Tuning a minibinder against a KilA-N domain

The target, a KilA-N DNA-binding domain-containing protein from Chlorobium limicola: MSISPKTIKTTAWIVMNQEAHGMIQHDDIIKADQIQNLIFTIRGVQVMIDRDLAAVYGVENKRLNEQVKRNVERFPEAFRFQLTNEEKAELVANCDRFESLKHSTVNPYAFTEQGISMLSAVLRSNIAVKVSIQIMNAFVQMRRFIQDNAKLFERLELVERRQLIFASETEKNFEKVFQALERRHKPPEQGIFYNKPEPSRCLKN

The starting binder, 83 residues long: MPTAAELRGFGLTPEEERLYDARLDNLFELQEINDAIDDEDDIDPDILDRILDLQTEFMENVFDPDADVDESIAEMREILNRQ

The site was mostly helical. On the target, a stretch from Glu113 to Ala121 led through a loop bearing Arg124 into a helical run from Asn126 to Gln147, with Arg74 contributing from another helix. The binder lay against it chiefly through its second and third helices. A script chose the swaps, making each round's changes on the current lead. Every structure here, like every gain, loss or tie, was computed rather than measured.

Round 1. Consider Q55M, in the binder's third helix, where Gln55 rested against the target's Val129. It was predicted to worsen binding. The variant had no reliable pose, so there were no new contacts to explain why a greasier side chain fared poorly beside a valine.

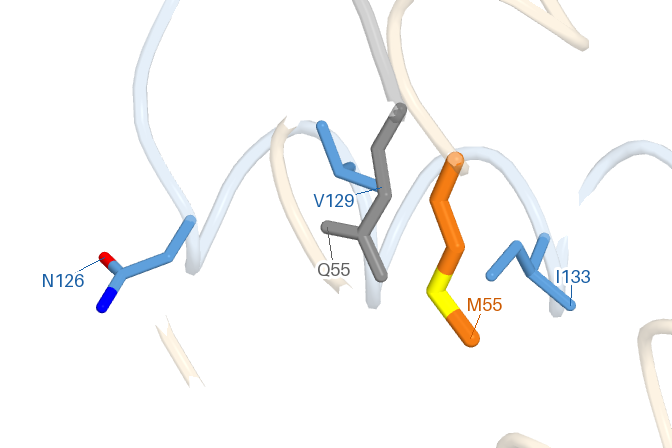
Q55M near the target's Asn126, Val129 and Ile133, with the old side chain gray, the new one orange and target residues blue. Dashes in these pictures mark polar contacts in a single prediction; the discussion ignores those that don't recur across predictions.

Round 2. L24D/Q31N/F63Y changed the second helix and a loop. Leu24 had leaned on the target's Val140, Gln31 had grazed Ile133, Gln134 and Asn137, and Phe63 had lain against Glu113, Gln114 and Ser117. Afterward the modelled binder held on more tightly, and it became the current lead. In a shifted pose, Asp24 formed salt bridges with the target's Arg143 and Arg144, despite sitting near the like-charged Glu113. Asn31 hydrogen-bonded to Gln134 and Asn137, while Tyr63 added a hydrogen bond to Glu113 and contact with Met136. Better polar pairing probably helped, though no single swap could be credited.

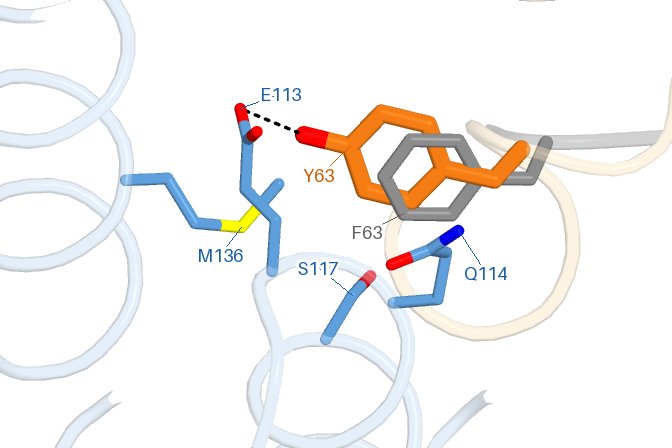
F63Y with the target's Glu113, Gln114, Ser117 and Met136.

Round 3. In L7Q/M59W/Y63F, the first helix's Leu7 had no lasting contact, Met59 sat among the target's Ser120, Ser132, Ile133 and Met136, and Tyr63 bonded to Glu113. The variant was predicted to lose a great deal of affinity, and no convincing pose emerged. Tryptophan may have been too bulky, and phenylalanine lacked the bonding hydroxyl, but their effects could not be separated.

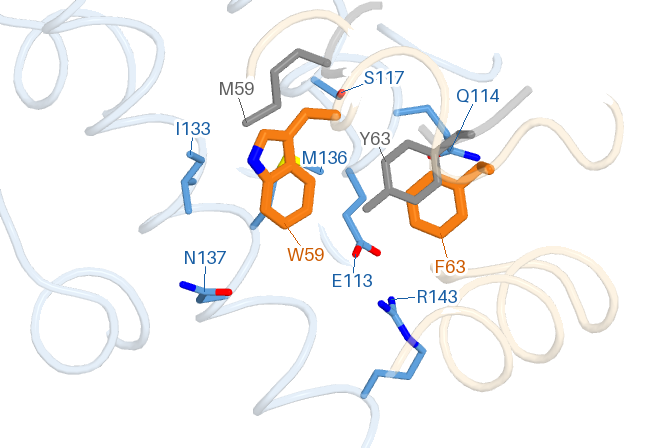
M59W and Y63F laid onto the earlier pose, near the target's Glu113, Ser117, Ile133 and Met136.

Round 4. N31A/T56D/M59W replaced Asn31, which bonded to the target's Gln134 and Asn137, Thr56, which touched Ala121 and Arg124, and Met59 again. The computed effect on binding was strongly negative, with no dependable pose. Trp59 was a suspect once more, but removing an amide and putting a charge against the target's Ala121 could also have hurt.

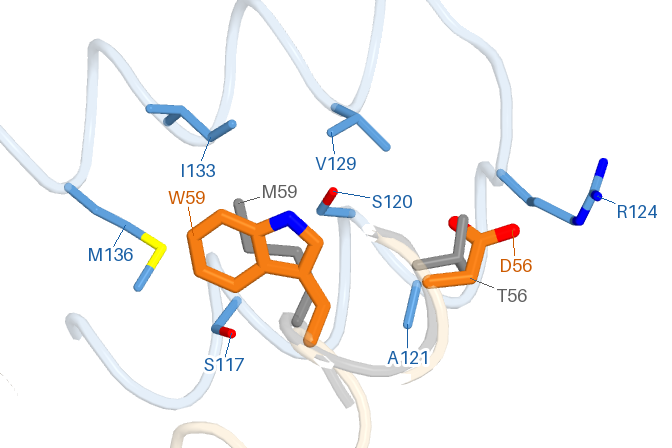
M59W and T56D laid onto the earlier pose, near the target's Ser117, Ser120, Ala121 and Arg124.

Round 5. Consider M59N alone. Besides its side-chain packing, the third helix's Met59 made a backbone hydrogen bond with the target's Ser117. The swap improved predicted binding and was carried forward. Asn59 kept that bond and added hydrogen bonds to Ser120 and the backbone of Val129, while the binder's Leu27 gained a backbone hydrogen bond with the target's Asn137. This serine-lined spot apparently suited a small amide better than a long nonpolar chain.

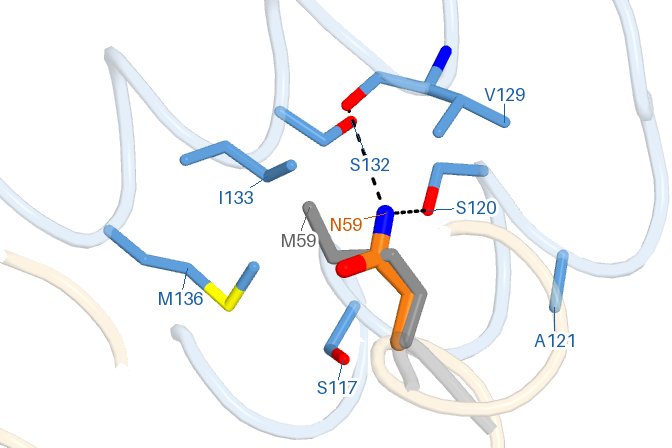
M59N among the target's Ser117, Ser120, Val129, Ser132 and Met136.

Round 6. D25R/V62F/Y63H altered Asp25, salt-bridged to the target's Arg144, along with Val62, which brushed Ser117 and Met136, and Tyr63, the partner of Glu113. After these swaps, the binder was expected to hold far more loosely than the current lead. It found no credible pose. Arginine facing arginine would plausibly repel, although either loop change might have contributed.

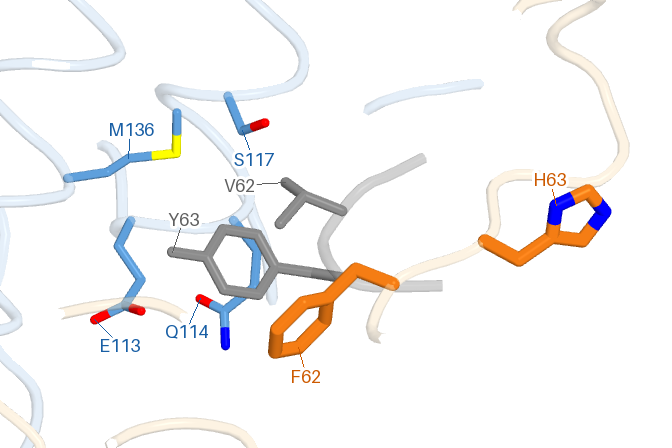
Y63H and V62F laid onto the earlier pose, with the target's Glu113, Gln114, Ser117 and Met136.

Round 7. D24L/N31A/T56D took out Asp24, which met the target's Val140 and Arg143, Asn31, which bonded to Asn137, and Thr56, which lay on Ala121 and Arg124. The variant lost much of its predicted affinity and could not be placed with confidence. Leucine could not make aspartate's salt bridge, but N31A/T56D had also appeared in round 4, so the blame remained open.

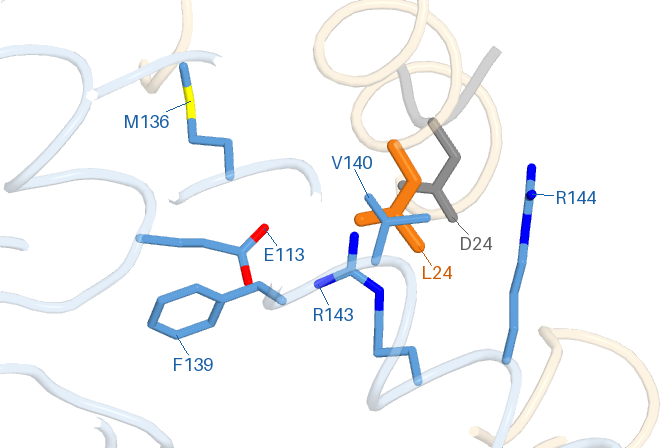
D24L laid onto the earlier pose, near the target's Glu113, Val140, Arg143 and Arg144.

Round 8. V62L lengthened a loop residue that only skimmed the target's Ser117 and Met136. Its modelled effect was sharply negative. Leu62 did settle against Met136, but the binder's Leu27 and Asn31 lost contacts with the target's Asn137, and its Leu52 moved from Asn126 toward Arg124 and Ser125. The extra bulk may have bought local packing at the expense of the wider fit.

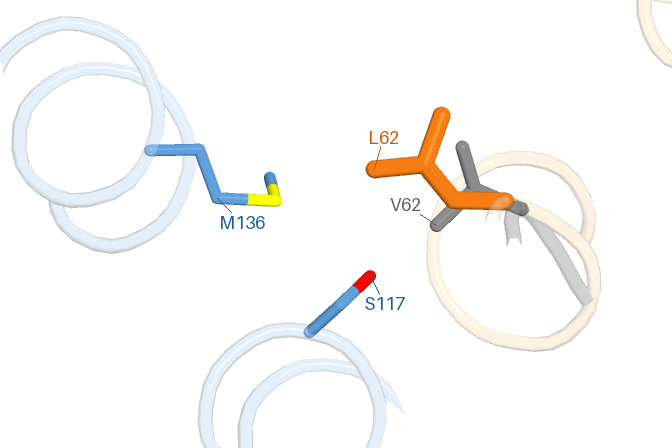
V62L beside the target's Ser117 and Met136.

Round 9. Consider L52I, in the third helix, where Leu52 nestled against the target's Asn126 and Val129. It worsened computed binding greatly. Ile52 reached only Asn126, the pose shifted, and the binder's Leu27 lost its bond with the target's Asn137. Isoleucine branches closer to the backbone than leucine, and that shape probably fitted less well.

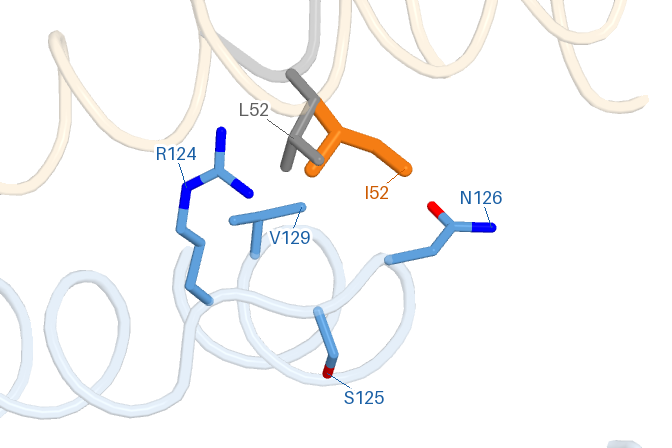
L52I with the target's Arg124, Ser125, Asn126 and Val129.

Round 10. F28V shrank a second-helix residue whose contact was a backbone hydrogen bond with the target's Asn137. After the swap, the binder was predicted to grip more tightly, and it became the current lead. Val28 only grazed Asn137, Val140 and Arg144. The binder's Leu27 gained packing against the target's Val140, while its Asn31 gave up a hydrogen bond to Asn137. Removing the ring may have let the neighboring leucine settle in.

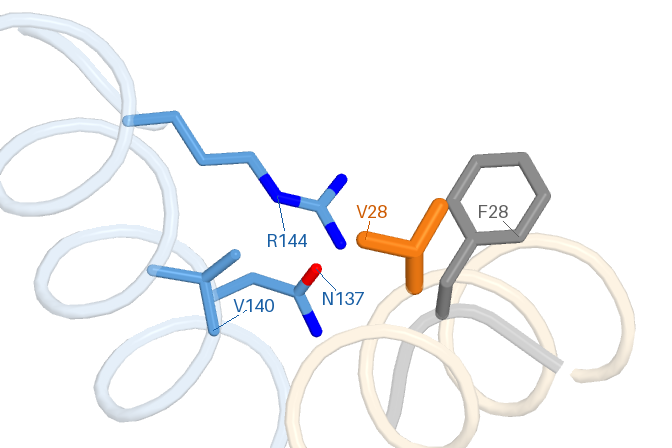
F28V near the target's Asn137, Val140 and Arg144.

Round 11. F10Y added a hydroxyl to Phe10, a loop residue resting on the target's Gln114. The variant was expected to lose affinity heavily, and its pose was uncertain. The ring's surroundings may not have tolerated a polar tip, but there were no contacts to confirm it.

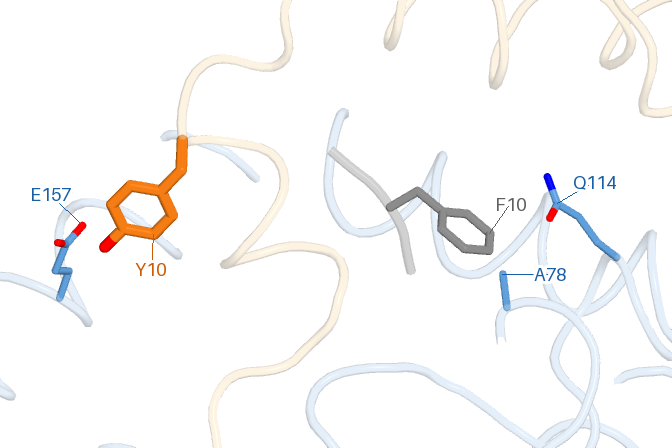
F10Y laid onto the earlier pose, with the target's Ala78, Gln114 and Glu157.

Round 12. M1A trimmed the binder's first residue, which had no consistent contact with the target. The predicted effect was strongly negative, leaving no trustworthy pose. The contacts did not explain this.

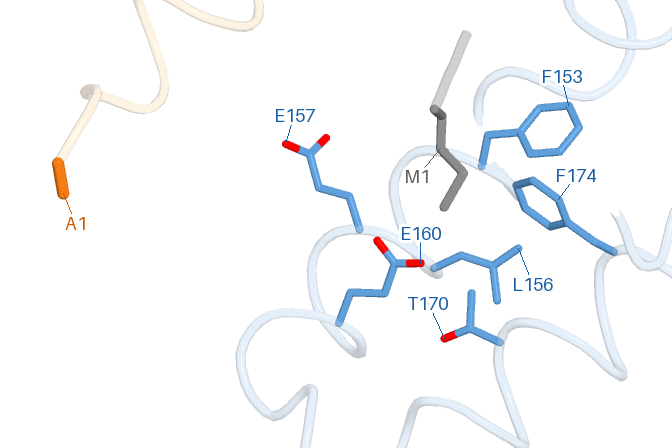
M1A laid onto the earlier pose, with target residues including Phe153, Leu156 and Glu157.

Round 13. Consider Y20R/D38M/L52V. Tyr20 had no regular partner, Asp38 formed a salt bridge with the target's Lys130, and Leu52 touched Asn126 and Val129. Together the swaps weakened modelled binding. The pose shifted, Arg20 sat near the target's like-charged Arg143, Met38 merely lay against Lys130, and Val52 missed Val129, as isoleucine had. Any of these could have mattered.

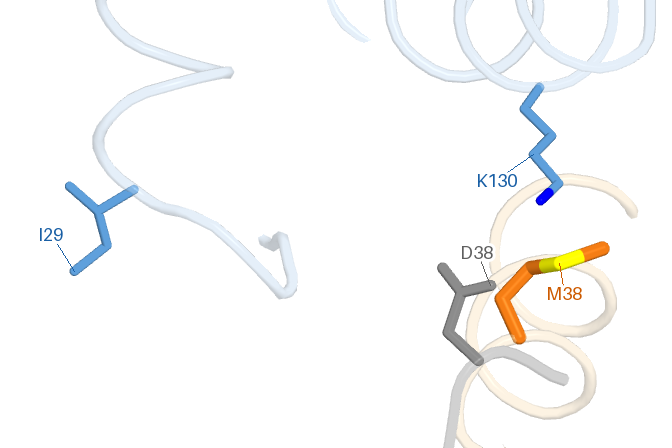
D38M with the target's Ile29 and Lys130.

Round 14. Q55M returned on the current lead, where Gln55 now rested on the target's Ile133. Afterward the binder's computed hold was much looser. Met55 touched both Val129 and Ile133, but the pose moved, breaking the salt bridge from the binder's Asp25 to the target's Arg144 and the bond from Leu27 to Asn137. Methionine had now fared poorly on two backgrounds, suggesting that nonpolar contact here did not suit the overall fit.

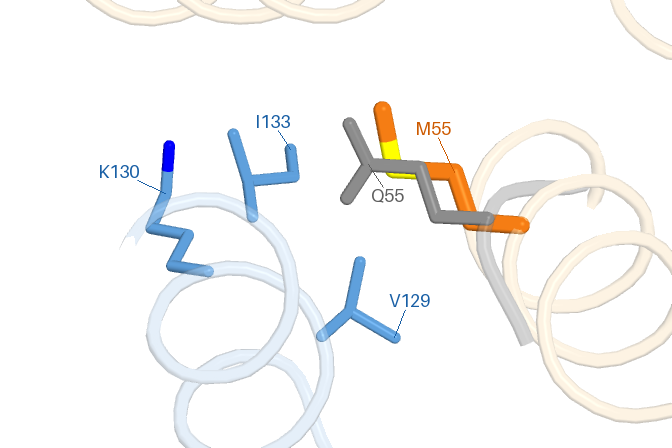
Q55M beside the target's Val129, Lys130 and Ile133.

Round 15. N59M restored methionine in place of Asn59, which bonded to the target's Ser117 and Ser120. The variant was predicted to lose a lot of affinity. Met59 kept the backbone bond with Ser117 and reached Met136, but the Ser120 bond vanished, and the shifted binder lost links to the target's Asn137 and Arg144. As in round 5, the small polar side chain seemed the better match.

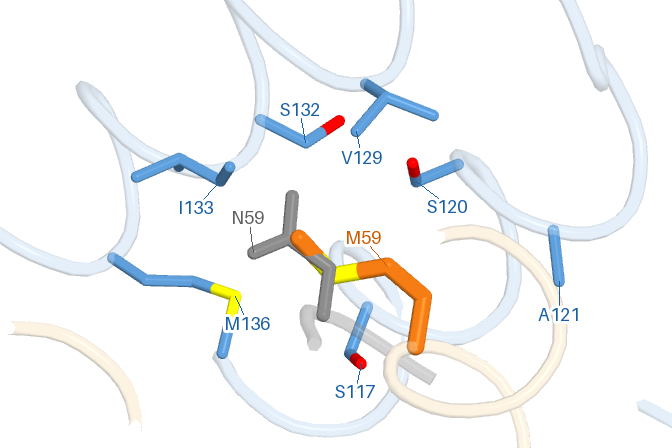
N59M among the target's Ser117, Ser120, Ser132 and Met136.

Round 16. D35E lengthened Asp35, a second-helix residue without a stable target contact. The computed effect was neutral, and the current lead stayed. The pose shifted, but Glu35 found no lasting partner either, so keeping the charge at an unengaged position presumably changed little.

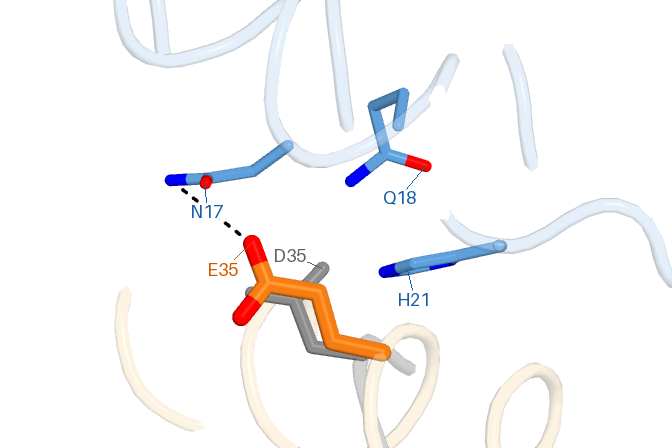
D35E, with the old binder laid onto the new pose, and the target's Asn17, Gln18 and His21.

Round 17. Consider E60H, in the third helix, where Glu60 formed a salt bridge with the target's Arg74 and lay against Met118 and Ala121. It was predicted to worsen binding severely, and no reliable pose remained. Histidine offered no negative charge for the arginine, which was the likely cause.

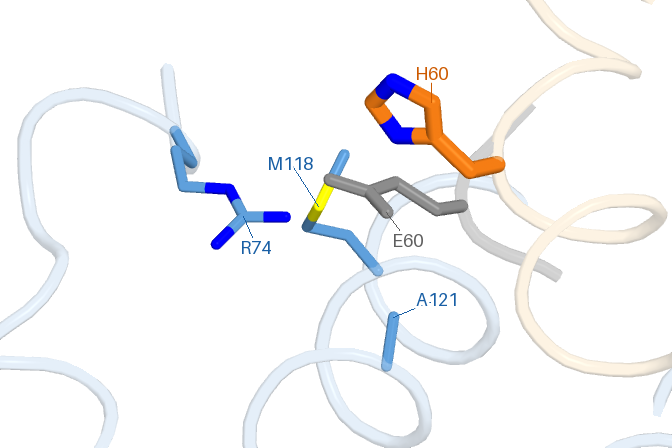
E60H laid onto the earlier pose, with the target's Arg74, Met118 and Ala121.

Round 18. F10Y/Y20R/L27Q changed Phe10, on the target's Gln114, the unengaged Tyr20, and Leu27, which touched Met136 and Val140 and bonded through the backbone with Asn137. After these swaps, the modelled binder held far more loosely. In a different pose, Tyr10 had no steady partner, Arg20 pressed against the target's Arg143, and Gln27 retained only Met136. Repulsion and lost nonpolar packing may have hurt, but F10Y had been very costly by itself.

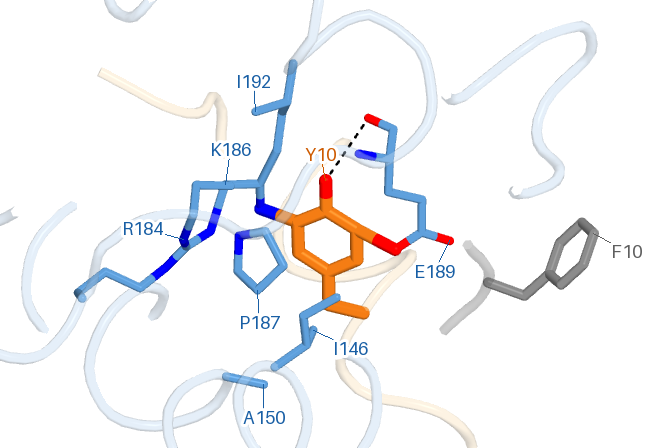
F10Y, with the old binder laid onto the new pose, and target residues including Ile146, Ala150 and Arg184.

The best design overall came from round 10 and carried L24D/F28V/Q31N/M59N/F63Y. It was predicted to bind far better than the start, with a confidently modelled interface.

Its sequence: MPTAAELRGFGLTPEEERLYDARDDNLVELNEINDAIDDEDDIDPDILDRILDLQTEFNENVYDPDADVDESIAEMREILNRQ

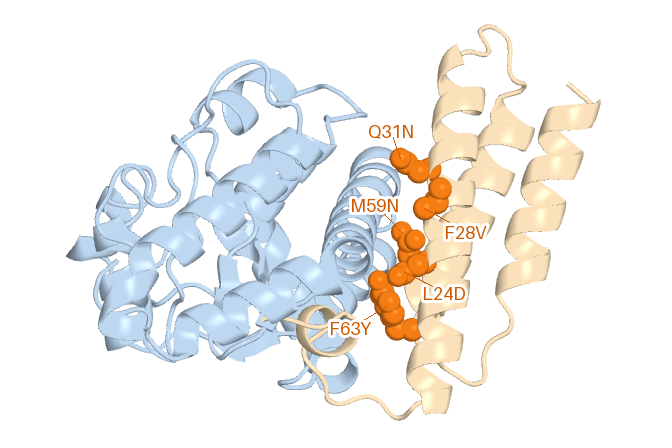
The final complex, with the target pale blue, the binder pale orange and the side chains that differ from the start as orange spheres.

The predictions favored a binder that met this target's positive charges with acids: Asp24 for the target's Arg143, Asp25 for Arg144, Asp38 for Lys130 and Glu60 for Arg74. Only the last was tested alone. Between those charges, the binder's Leu27 covered the target's Met136 and Val140, Leu30 met Ile133, and Leu52 fitted Asn126 and Val129. The backbone bond between the binder's Leu27 and the target's Asn137 disappeared in many poorer variants.

The clearest predicted preferences were for a small amide at binder position 59, bonding with the target's Ser120, and for valine over phenylalanine at 28. Asn31 beside the target's Asn137 and Tyr63 bonding to Glu113 belonged to the favored design too, though neither was isolated.

The models argued against methionine at binder positions 55 and 59, early branching at 52, leucine at 62, tyrosine at 10 and, for unclear reasons, alanine at 1. Less directly, they disfavored placing arginines opposite the target's Arg143 and Arg144. Extra nonpolar contact was a poor trade whenever it disturbed the polar pairings elsewhere.